# Editing a minibinder against a Crp/Fnr family regulator

The target is a Crp/Fnr family transcriptional regulator from an Erysipelotrichaceae bacterium.

Target sequence: MSYNLFMDNKELVHNIYTQLSDSRFLRTRDYKKGEIITNYIINRNYVYFLINGSANLIRTTRYGYEDLLEKYEQYDFFGDLFRNVTVNNEMSVIARSKCTVFSFDFDLVKNNPDYLNLMQLLLEVATNRIKKMNKHIEILSGKTIRDKLLIYFNLNVKNRMSKTLELDMSYTELAAYLNVDRASMMRELNQLSKENFIKKDKKRIELLY

Starting minibinder: DEDEETFDALAAAFRKLSRVLRRLRRRVARLGSGGSSSDSELEELKKEAEEAEEVALKLIRVIRVLLRQDRRRRRRR

Predicted structure:
């Protein structure tokens, strides 16, 4: 996919915020770890954007156990506007870290004079998330740790001329993302380096192939 | 009016894509939580995600046409 066709999610979320920033209906709030961001009792048509931090969608059962239903990371969006079901009071989005969240009533977007542009931005955010899922599924389809690593490198090279990339996560997080054992992954990375397929320096990786 | 009908159609599309995204995220997370995944399960997920992307890209092309038409109307005033 050409980089010239789509903004990244950081830019998209910033543009959504900017377009709504003077609206009396835009809400921005900071949350501490453990605070409830929403329990979907009020503002059920709201869309929430996680500008910073992380959050979890939790369901508390009648026995007091908590089920983790979804994880939200930076620039994710969430909201109950996707449901046609009466929700009991067992659902909550809870801050997993210090968070900054903005929110707005989705049904009021039609009253924005630039609603077409706003809807384009919202669709692009959703589309970029689907593209990210496609990349992740392709990586997980690799048969070996080496296959998964090579697919990951190919999909994440930032500069095609120098064939370099900078990891945006730790090696522990990368192993989890690839669904592989960390120690085994590190051995394979070292083997790829010994075979002159890559050079690695901390989080910088250069492809030699 | 025409603007409200246009918004309703785009809103329905956004809600549908958001539901698909939520479903895909949960299925992928279950693959990462352990156990062996079958090649057919991964292929099914890949097909669903590719189809969702194709639909989303078509919707973006439609809204880009609507935006060009809207700018032309504003320029004529």
């Amino acid at each position: 996919m050409s980089y010239n066709l789509f903004m990244d999610n950081k830019e998209l979320v910033h543009n959504i915020y900017t377009q709504l920033s003077d609206s009396r209906f835009l809400r921005t709030r900071d949350y501490k770890k453990g605070e409830i961001i929403t329990n979907y009792i009020i503002n059920r048509n709201y869309v929430y954007f996680l500008i910073n931090g992380s959050a979890n969608l939790i369901r508390t059962t009648r026995y007091g156990y908590e089920d983790l239903l979804e994880k939200y990371e930076q620039y994710d969006f969430f909201g109950d506007l996707f449901r046609n079901v009466t929700v009991n009071n067992e659902m909550s989005v809870i801050a997993r870290s210090k968070c900054t969240v903005f929110s707005f009533d989705f049904d009021l977007v039609k009253n924005n004079p630039d609603y077409l542009n706003l809807m384009q931005l919202l669709l692009e955010v959703a589309t970029n998330r689907i593209k990210k899922m496609n990349k992740h599924i392709e990586i997980l389809s690799g048969k070996t740790i080496r296959d998964k690593l090579l697919i990951y490198f190919n999909l994440n090279v930032k500069n095609r001329m120098s064939k370099t990339l900078e990891l945006d996560m730790s090696y522990t997080e990368l192993a989890a993302y690839l669904n592989v054992d960390r120690a085994s992954m590190m051995r394979e990375l070292n083997q790829l380096s010994k075979e002159n397929f890559i050079k690695k320096d901390k989080k910088r990786i250069e492809l030699l192939y | 009016d025409e603007d409200e009908e246009t918004f309703d159609a785009l809103a329905a599309a956004f809600r549908k894509l958001s539901r698909v995204l939520r479903r895909l995220r949960r299925r992928v997370a279950r693959l990462g939580s352990g156990g062996s995944s079958s090649d057919s399960e991964l292929e099914e997920l890949k097909k669903e995600a590719e189809e969702a992307e194709e639909v989303a890209l078509k919707l973006i092309r439609v809204i880009r046409v609507l935006l060009r038409q809207d700018r032309r109307r504003r320029r004529r005033r």

All structures and binding changes described here were predicted by computation, and none was checked by measurement.

## The face of the first helix

Round 1 introduced Leu21Lys/Gly32Met into the binder's first helix. Leu21 had packed against target Phe77, Arg129 and Ile130, while Gly32 grazed target Asn179. The pair was predicted to be beneficial and became the reference. In a shifted pose, Lys21 hydrogen-bonded to the target's Gly79 backbone and lay against Met133, and Met32 reached target Asp67, Leu140 and Asn179. Either the polar anchor or the added packing may have helped.

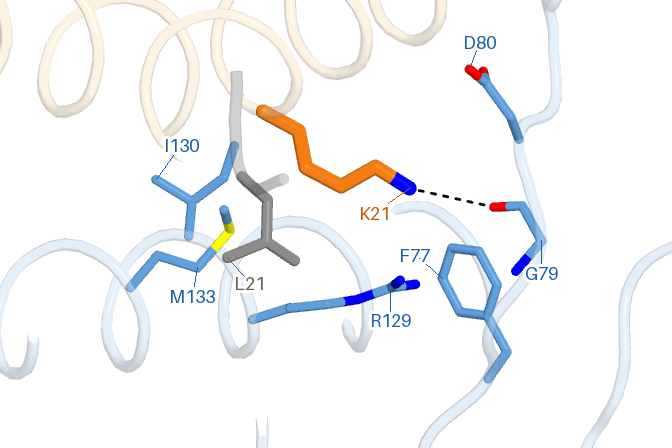
Leu21Lys near target Phe77, Gly79, Ile130 and Met133, with the old side chain gray, the new one orange and target residues blue. Each close-up shows one of several predicted models, with close polar atoms joined by dashes; a bond that most other predictions lack is treated as absent in the text.

Round 2 tried Phe7Ile/Val20Arg/Leu42Phe/Ile60Ser. Phe7 had rested on the target's Lys110–Pro113 loop and Leu116, and Val20 on target Ile130. In the second helix, Leu42 brushed target Ile137 and Ser141, and Ile60 met Leu123 and Glu124. The modelled interface deteriorated sharply. The pose moved, Ile7 held less of the loop, and Arg20 and Ser60 touched little. Lost hydrophobic packing probably outweighed Phe42's contact with target Leu140.

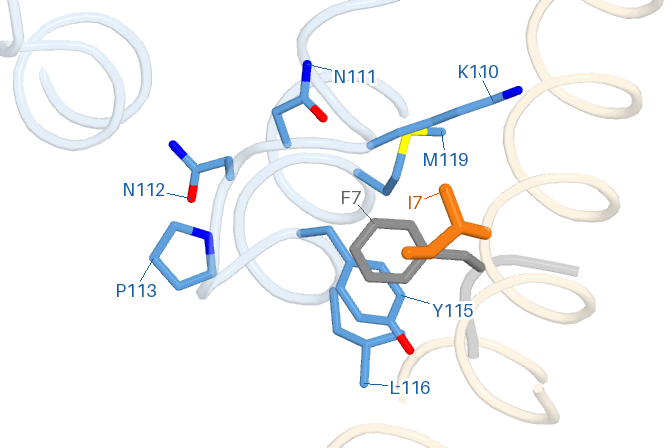
Phe7Ile beside target Lys110–Pro113, Tyr115 and Leu116.

Round 3 made Phe14Arg/Arg25Lys/Leu31Thr/Ile60Val. Phe14 had sat among target Leu81, Phe82, Phe106, Met119, Leu122 and Leu123. Arg25 had formed a salt bridge with target Glu70, Leu31 had touched target Leu140, and Ile60 target Leu123. The set was computed to be highly unfavorable, and no reliable binding mode emerged. Putting a charge into Phe14's oily pocket was a plausible cause, though it was not tested alone.

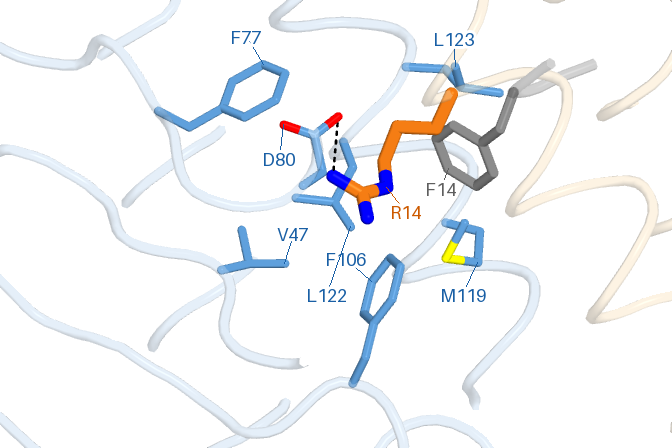
Phe14Arg among target Phe77, Phe106, Met119, Leu122 and Leu123.

Round 4 combined Phe7Tyr/Leu10Arg/Arg27Lys/Leu31His. Besides Phe7's loop and Leu31's partner, this involved target Met119 and Leu123, under Leu10, and target Ile137, under Arg27. The variant was a far poorer predicted binder and could not be placed with confidence. Arginine may have been ill suited to the nonpolar surface at position 10.

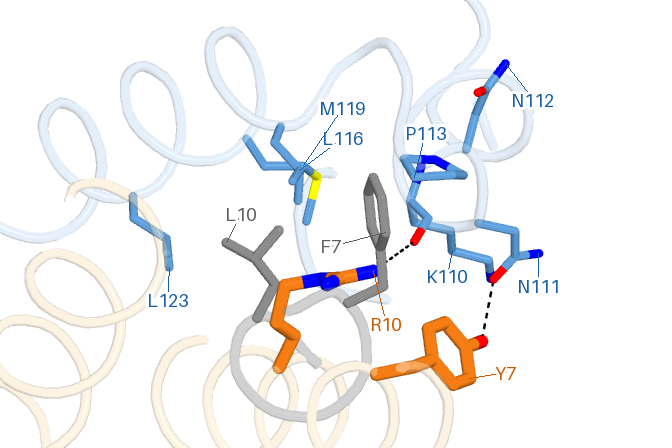
Phe7Tyr and Leu10Arg near target Lys110–Pro113, Met119 and Leu123.

Round 5 applied Phe14Ile/Arg25Trp/Arg27Phe/Ile63Phe, altering the pocket residue, both arginines just described, and Ile63, which had touched target Leu116 and Gln120. It was predicted to bind much worse. Ile14 reached less of the pocket, Trp25 lay along target Leu68–Lys71 without a salt bridge, and Phe27 found no lasting partner. Phe63 added target Met119, apparently too little to offset what may have been an underfilled pocket.

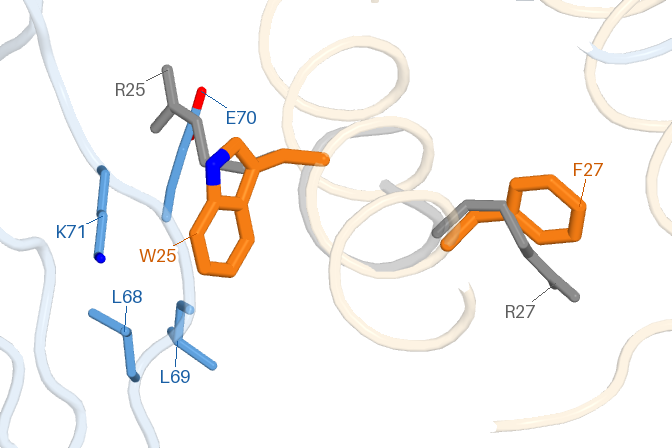
Arg25Trp and Arg27Phe with target Leu68–Lys71, the old binder overlaid on the new pose.

## The two ends of the interface

Round 6 tested Leu24Val/Val28Ile/Leu31Ile/Leu67Lys. Leu24 had covered target Ile130, Met133 and Ile137, Val28 target Leu69 and Ile137, and Leu31 target Leu140. At the opposite end, Leu67 had lain on target Leu116 and Asn117. The edits were predicted to be strongly deleterious. The new residues lost target Ile130, Leu69, Leu140 and Leu116, respectively. Lys67's hydrogen bonds to target Asn117 and Gln120 seemingly could not replace that packing.

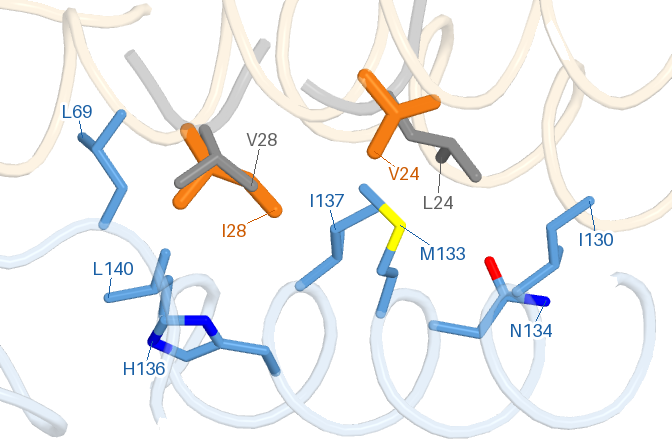
Leu24Val and Val28Ile facing target Leu69, Ile130, Met133 and Ile137.

Round 7 paired Phe7Tyr/Leu67Lys, at two positions that had shared target Leu116. Predicted binding fell steeply. Tyr7 only skimmed the loop, while Lys67 kept Leu116 and again bonded to target Asn117 and Gln120. Both edits added polar groups, perhaps at a cost in shed water that the hydrogen bonds did not repay.

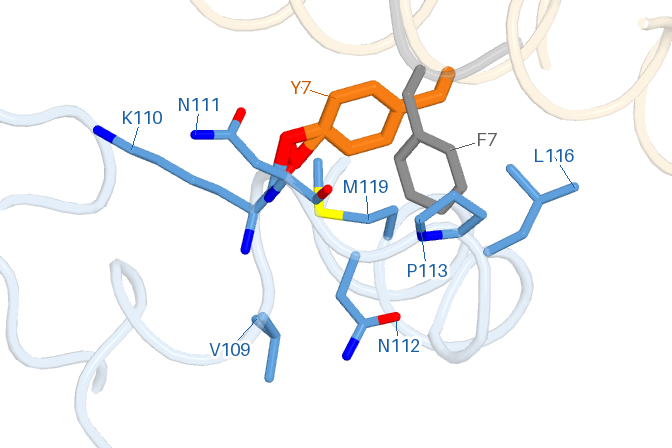
Phe7Tyr against target Val109–Pro113 and Leu116.

Round 8 made Leu42Ile/Glu50Asp in the second helix. Leu42 had only marginal contacts, and Glu50 no persistent one. The pair was computed to be very unfavorable. Ile42 packed on target Ser141 and Asp50 hydrogen-bonded to target Asn134, while binder Val20 and Leu24 left target Ile130. The contacts at the edited positions did not explain so large a drop.

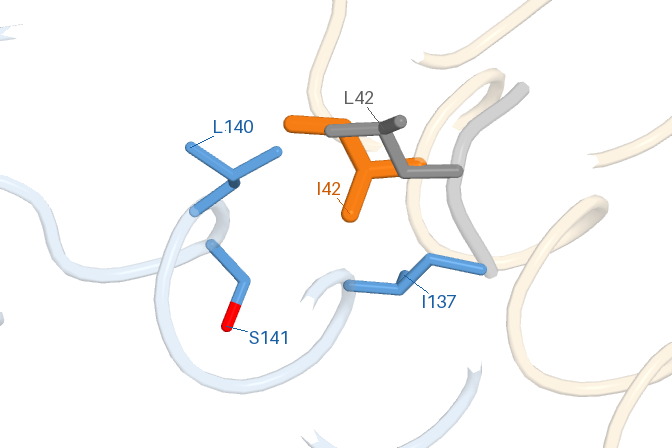
Leu42Ile near target Ile137, Leu140 and Ser141, with the old binder superposed on the new pose.

Round 9 tried Arg25Ala/Glu50Asp. Unlike the unengaged Glu50, Arg25 had packed on target Leu57 and Met91 as well as pairing with Glu70. The design was predicted to bind worse. Ala25 just grazed target Met133, and Asp50 target Asn134. Removing most of the side chain at position 25 may have left too little contact there.

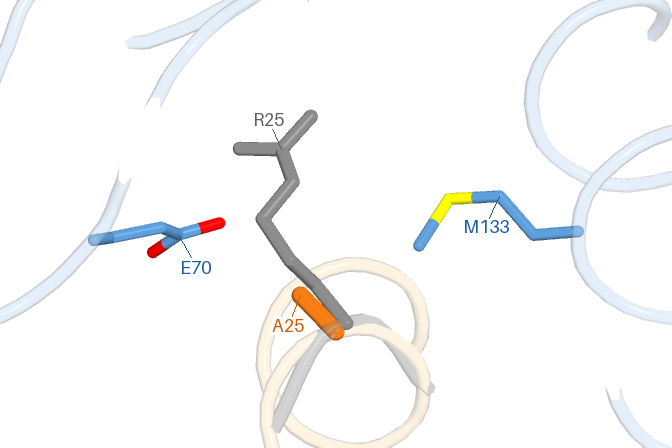
Arg25Ala with target Glu70 and Met133, the old binder laid over the new pose.

Round 10 introduced Phe7Met/Leu24Val/Val28Ile/Leu57Tyr, changing the loop contact, the two residues over target Ile137, and binder Leu57, which had no regular partner. The modelled interface deteriorated greatly. Tyr57 gained target Phe6, Thr127 and Lys131, but Met7 covered less of the loop and Val24 kept only target Met133. New contacts seemed a poor substitute for established ones.

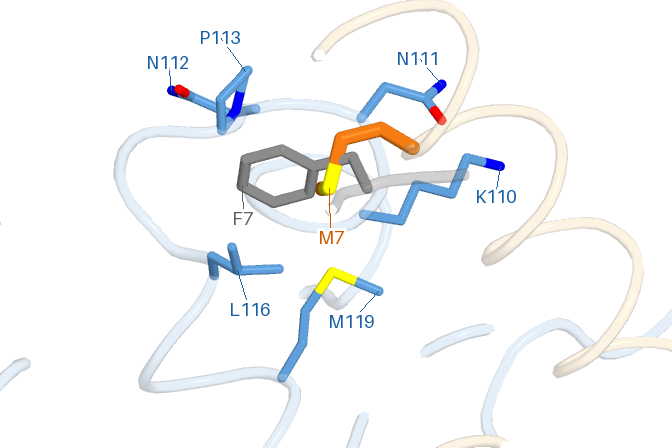
Phe7Met beside target Lys110–Pro113 and Met119.

Round 11 combined Phe7Tyr/Leu31Ile, at the residues that had met the target's loop and Leu140. The pair was predicted to be highly deleterious. This time Tyr7 hydrogen-bonded to the backbone of target Val109–Asn112, while Ile31 lost Leu140 and binder Val20 and Leu24 lost target Ile130. Tyrosine thus accompanied a large predicted loss with or without those bonds, suggesting that they were no substitute for packing.

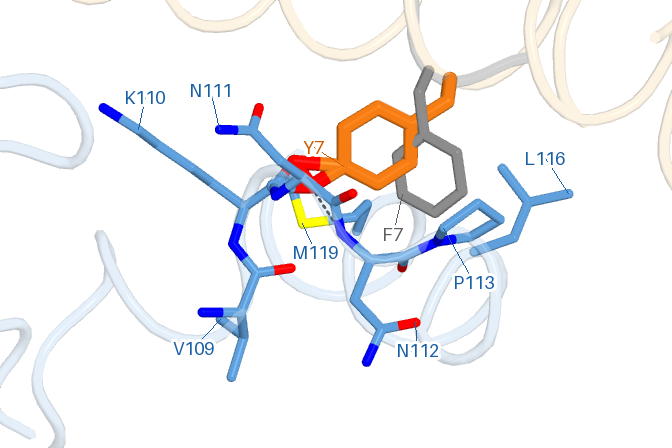
Phe7Tyr along target Val109–Pro113 and Met119.

Round 12 applied Val20Ile/Leu67Tyr. Val20 had leaned on target Ile130, and Leu67 on target Leu116 and Asn117. The result was a much poorer predicted binder. Ile20 loosened its contact and Tyr67 kept the same partners, changes too modest to account for the outcome.

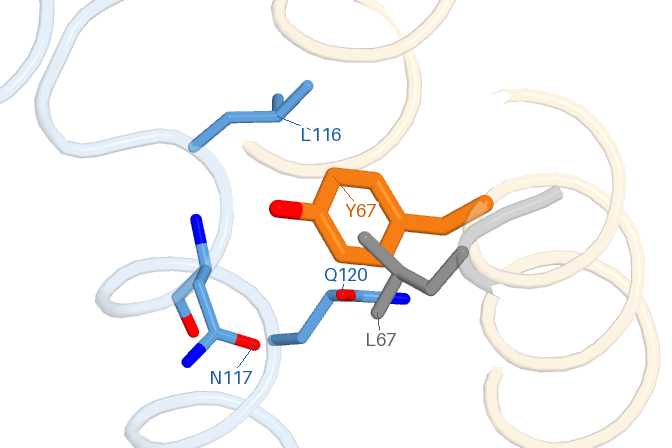
Leu67Tyr near target Leu116, Asn117 and Gln120, with the old binder overlaid on the new pose.

## Charged side chains and neighboring packing

Round 13 made Arg15Lys/Arg25Gln. Arg15 had packed on target Phe82, and Arg25 had bridged to target Glu70. The pair was predicted to be neutral, so the reference stayed. Lys15 scarcely reached Phe82, and Gln25 settled on target Met133. The salt bridge therefore looked dispensable, perhaps because glutamine was long enough to pack elsewhere.

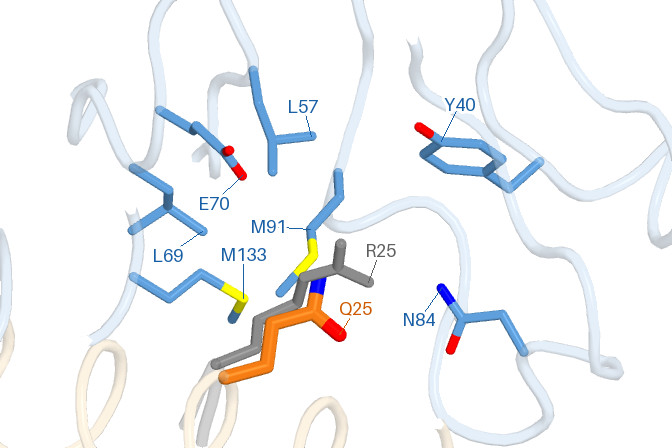
Arg25Gln near target Leu57, Glu70, Met91 and Met133.

Round 14 tested Phe7Met/Leu24Val/Arg25Lys/Leu57Phe, revisiting the loop contact, the cover over target Ile130 and Ile137, the salt bridge and the unengaged Leu57. It was computed to be strongly unfavorable. Lys25 paired with target Asp76 and Phe57 touched target Leu5, but Met7 held less of the loop and Val24 again retained only target Met133. Those losses, shared with round 10, were the likelier causes.

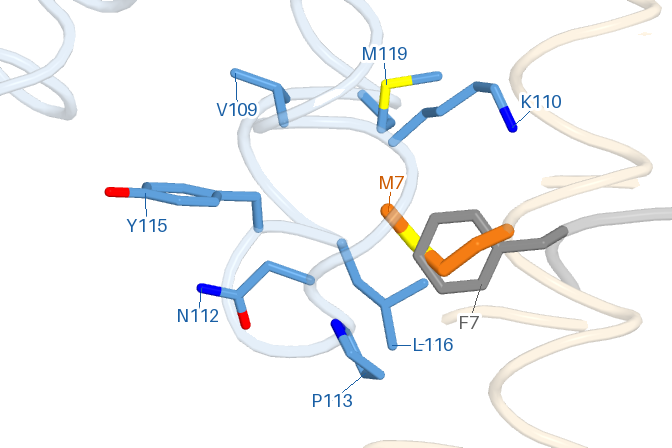
Phe7Met near target Lys110, Pro113, Leu116 and Met119.

Round 15 tried Leu31Lys/Glu53Gln. Leu31 had touched target Leu140, while Glu53 had packed on target Thr127 and formed a salt bridge with Lys131. The variant was predicted to bind far worse. It adopted a different pose, with Lys31 grazing target Lys143 and Gln53 hydrogen-bonding to target Asn134. Losing either the nonpolar contact or the charge pair could have unsettled it.

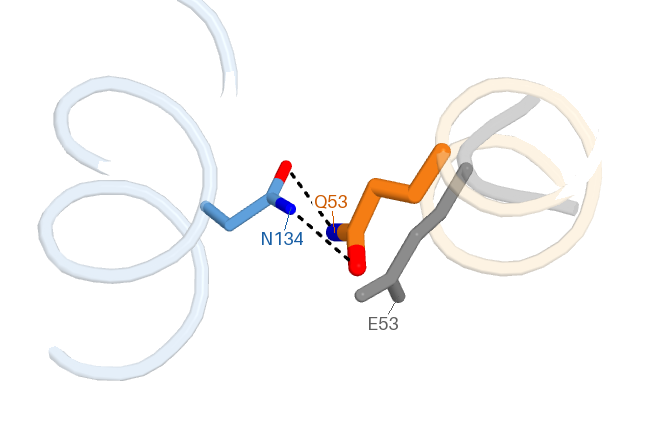
Glu53Gln with target Asn134, the old binder superposed on the new pose.

Round 16 combined Leu31Ile/Met32Ile/Glu50Asp/Ile63Ala. Leu31 and Met32 had shared target Leu140, with Met32 also on Asp67 and Asn179. Glu50 had been free, and Ile63 had touched target Leu116 and Gln120. The modelled interface improved, and this design became the reference. Ile31 kept Leu140, Ile32 kept Asp67 and Asn179, and Asp50 stayed free. Ala63 gave up Leu116, which binder Asp3 and Thr6 now met, while Phe7 gained target Tyr115. The smaller alanine may have let the first helix settle closer, although no edit was isolated. Ile31 and Asp50 had both appeared in poorer designs, so context probably mattered.

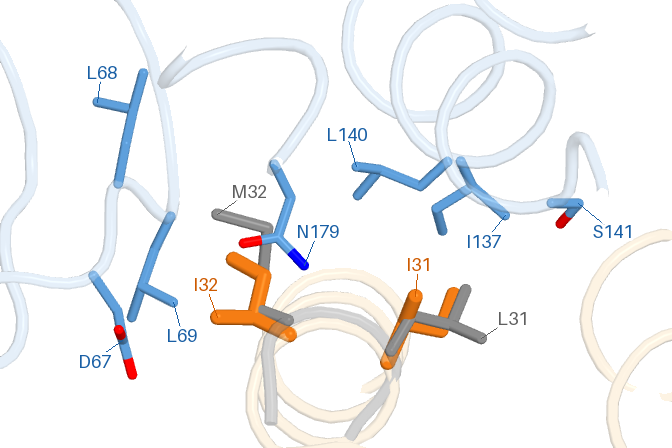
Met32Ile and Leu31Ile near target Asp67, Leu140 and Asn179.

Round 17 made Glu4Ile/Arg15Glu/Val20Leu/Lys21Arg. Glu4 had touched target Pro113, Arg15 target Phe82, and Val20, lightly, target Ile130. Lys21 had bonded to the target's Gly79 backbone. The set was predicted to be deleterious. Ile4 and Leu20 made little contact, and Glu15 stayed on Phe82. Arg21 exchanged Gly79 for the target's Phe77 backbone and a Glu70 salt bridge, but came near target Arg129, where like charges may have repelled.

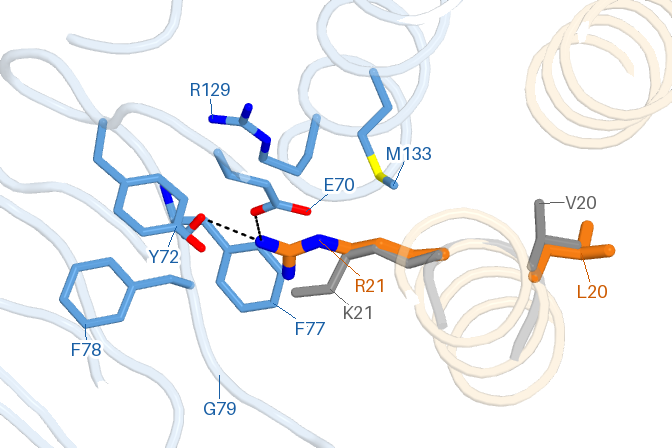
Lys21Arg and Val20Leu near target Glu70, Phe77, Gly79 and Arg129.

## What the target wants from a binder

The best design came from round 16 and differed from the start by Leu21Lys/Leu31Ile/Gly32Ile/Glu50Asp/Ile63Ala. It was a better predicted binder than the start, with a confidently modelled interface.

Final sequence: DEDEETFDALAAAFRKLSRVKRRLRRRVARIISGGSSSDSELEELKKEADEAEEVALKLIRVARVLLRQDRRRRRRR

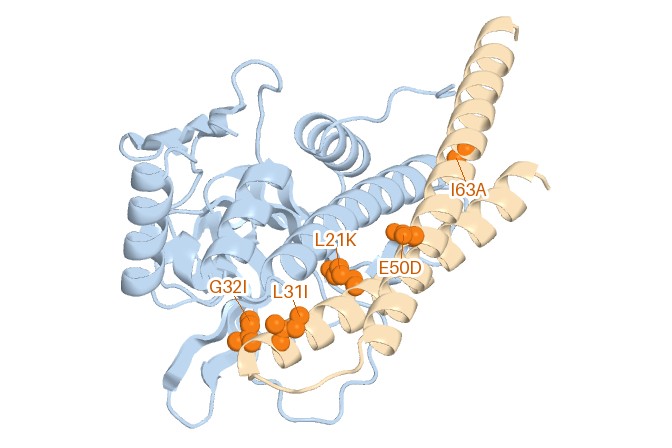
The final complex, with the target pale blue, the binder pale orange and side chains that differ from the start as orange spheres.

The predictions favored a hydrophobic face on the binder: Phe7 on the target's Lys110–Pro113 loop, Leu10 on target Met119, Phe14 in the pocket around target Phe82 and Phe106, and Leu24 and Val28 over target Ile137. Aliphatic residues suited positions 31 and 32, near target Leu140 and Asn179, and positions 60 and 67, on target Leu123 and Leu116. Position 63 could be small.

Among polar residues, the favored design had Lys21 at the target's Gly79 backbone and Glu53 paired with target Lys131. Position 25 accepted arginine or glutamine.

Because edits always came in groups, these preferences remain inferences. The predictions argued against replacing Phe7 or Phe14, shortening Leu24, putting charges on the hydrophobic face, and trading established packing for extra hydrogen bonds.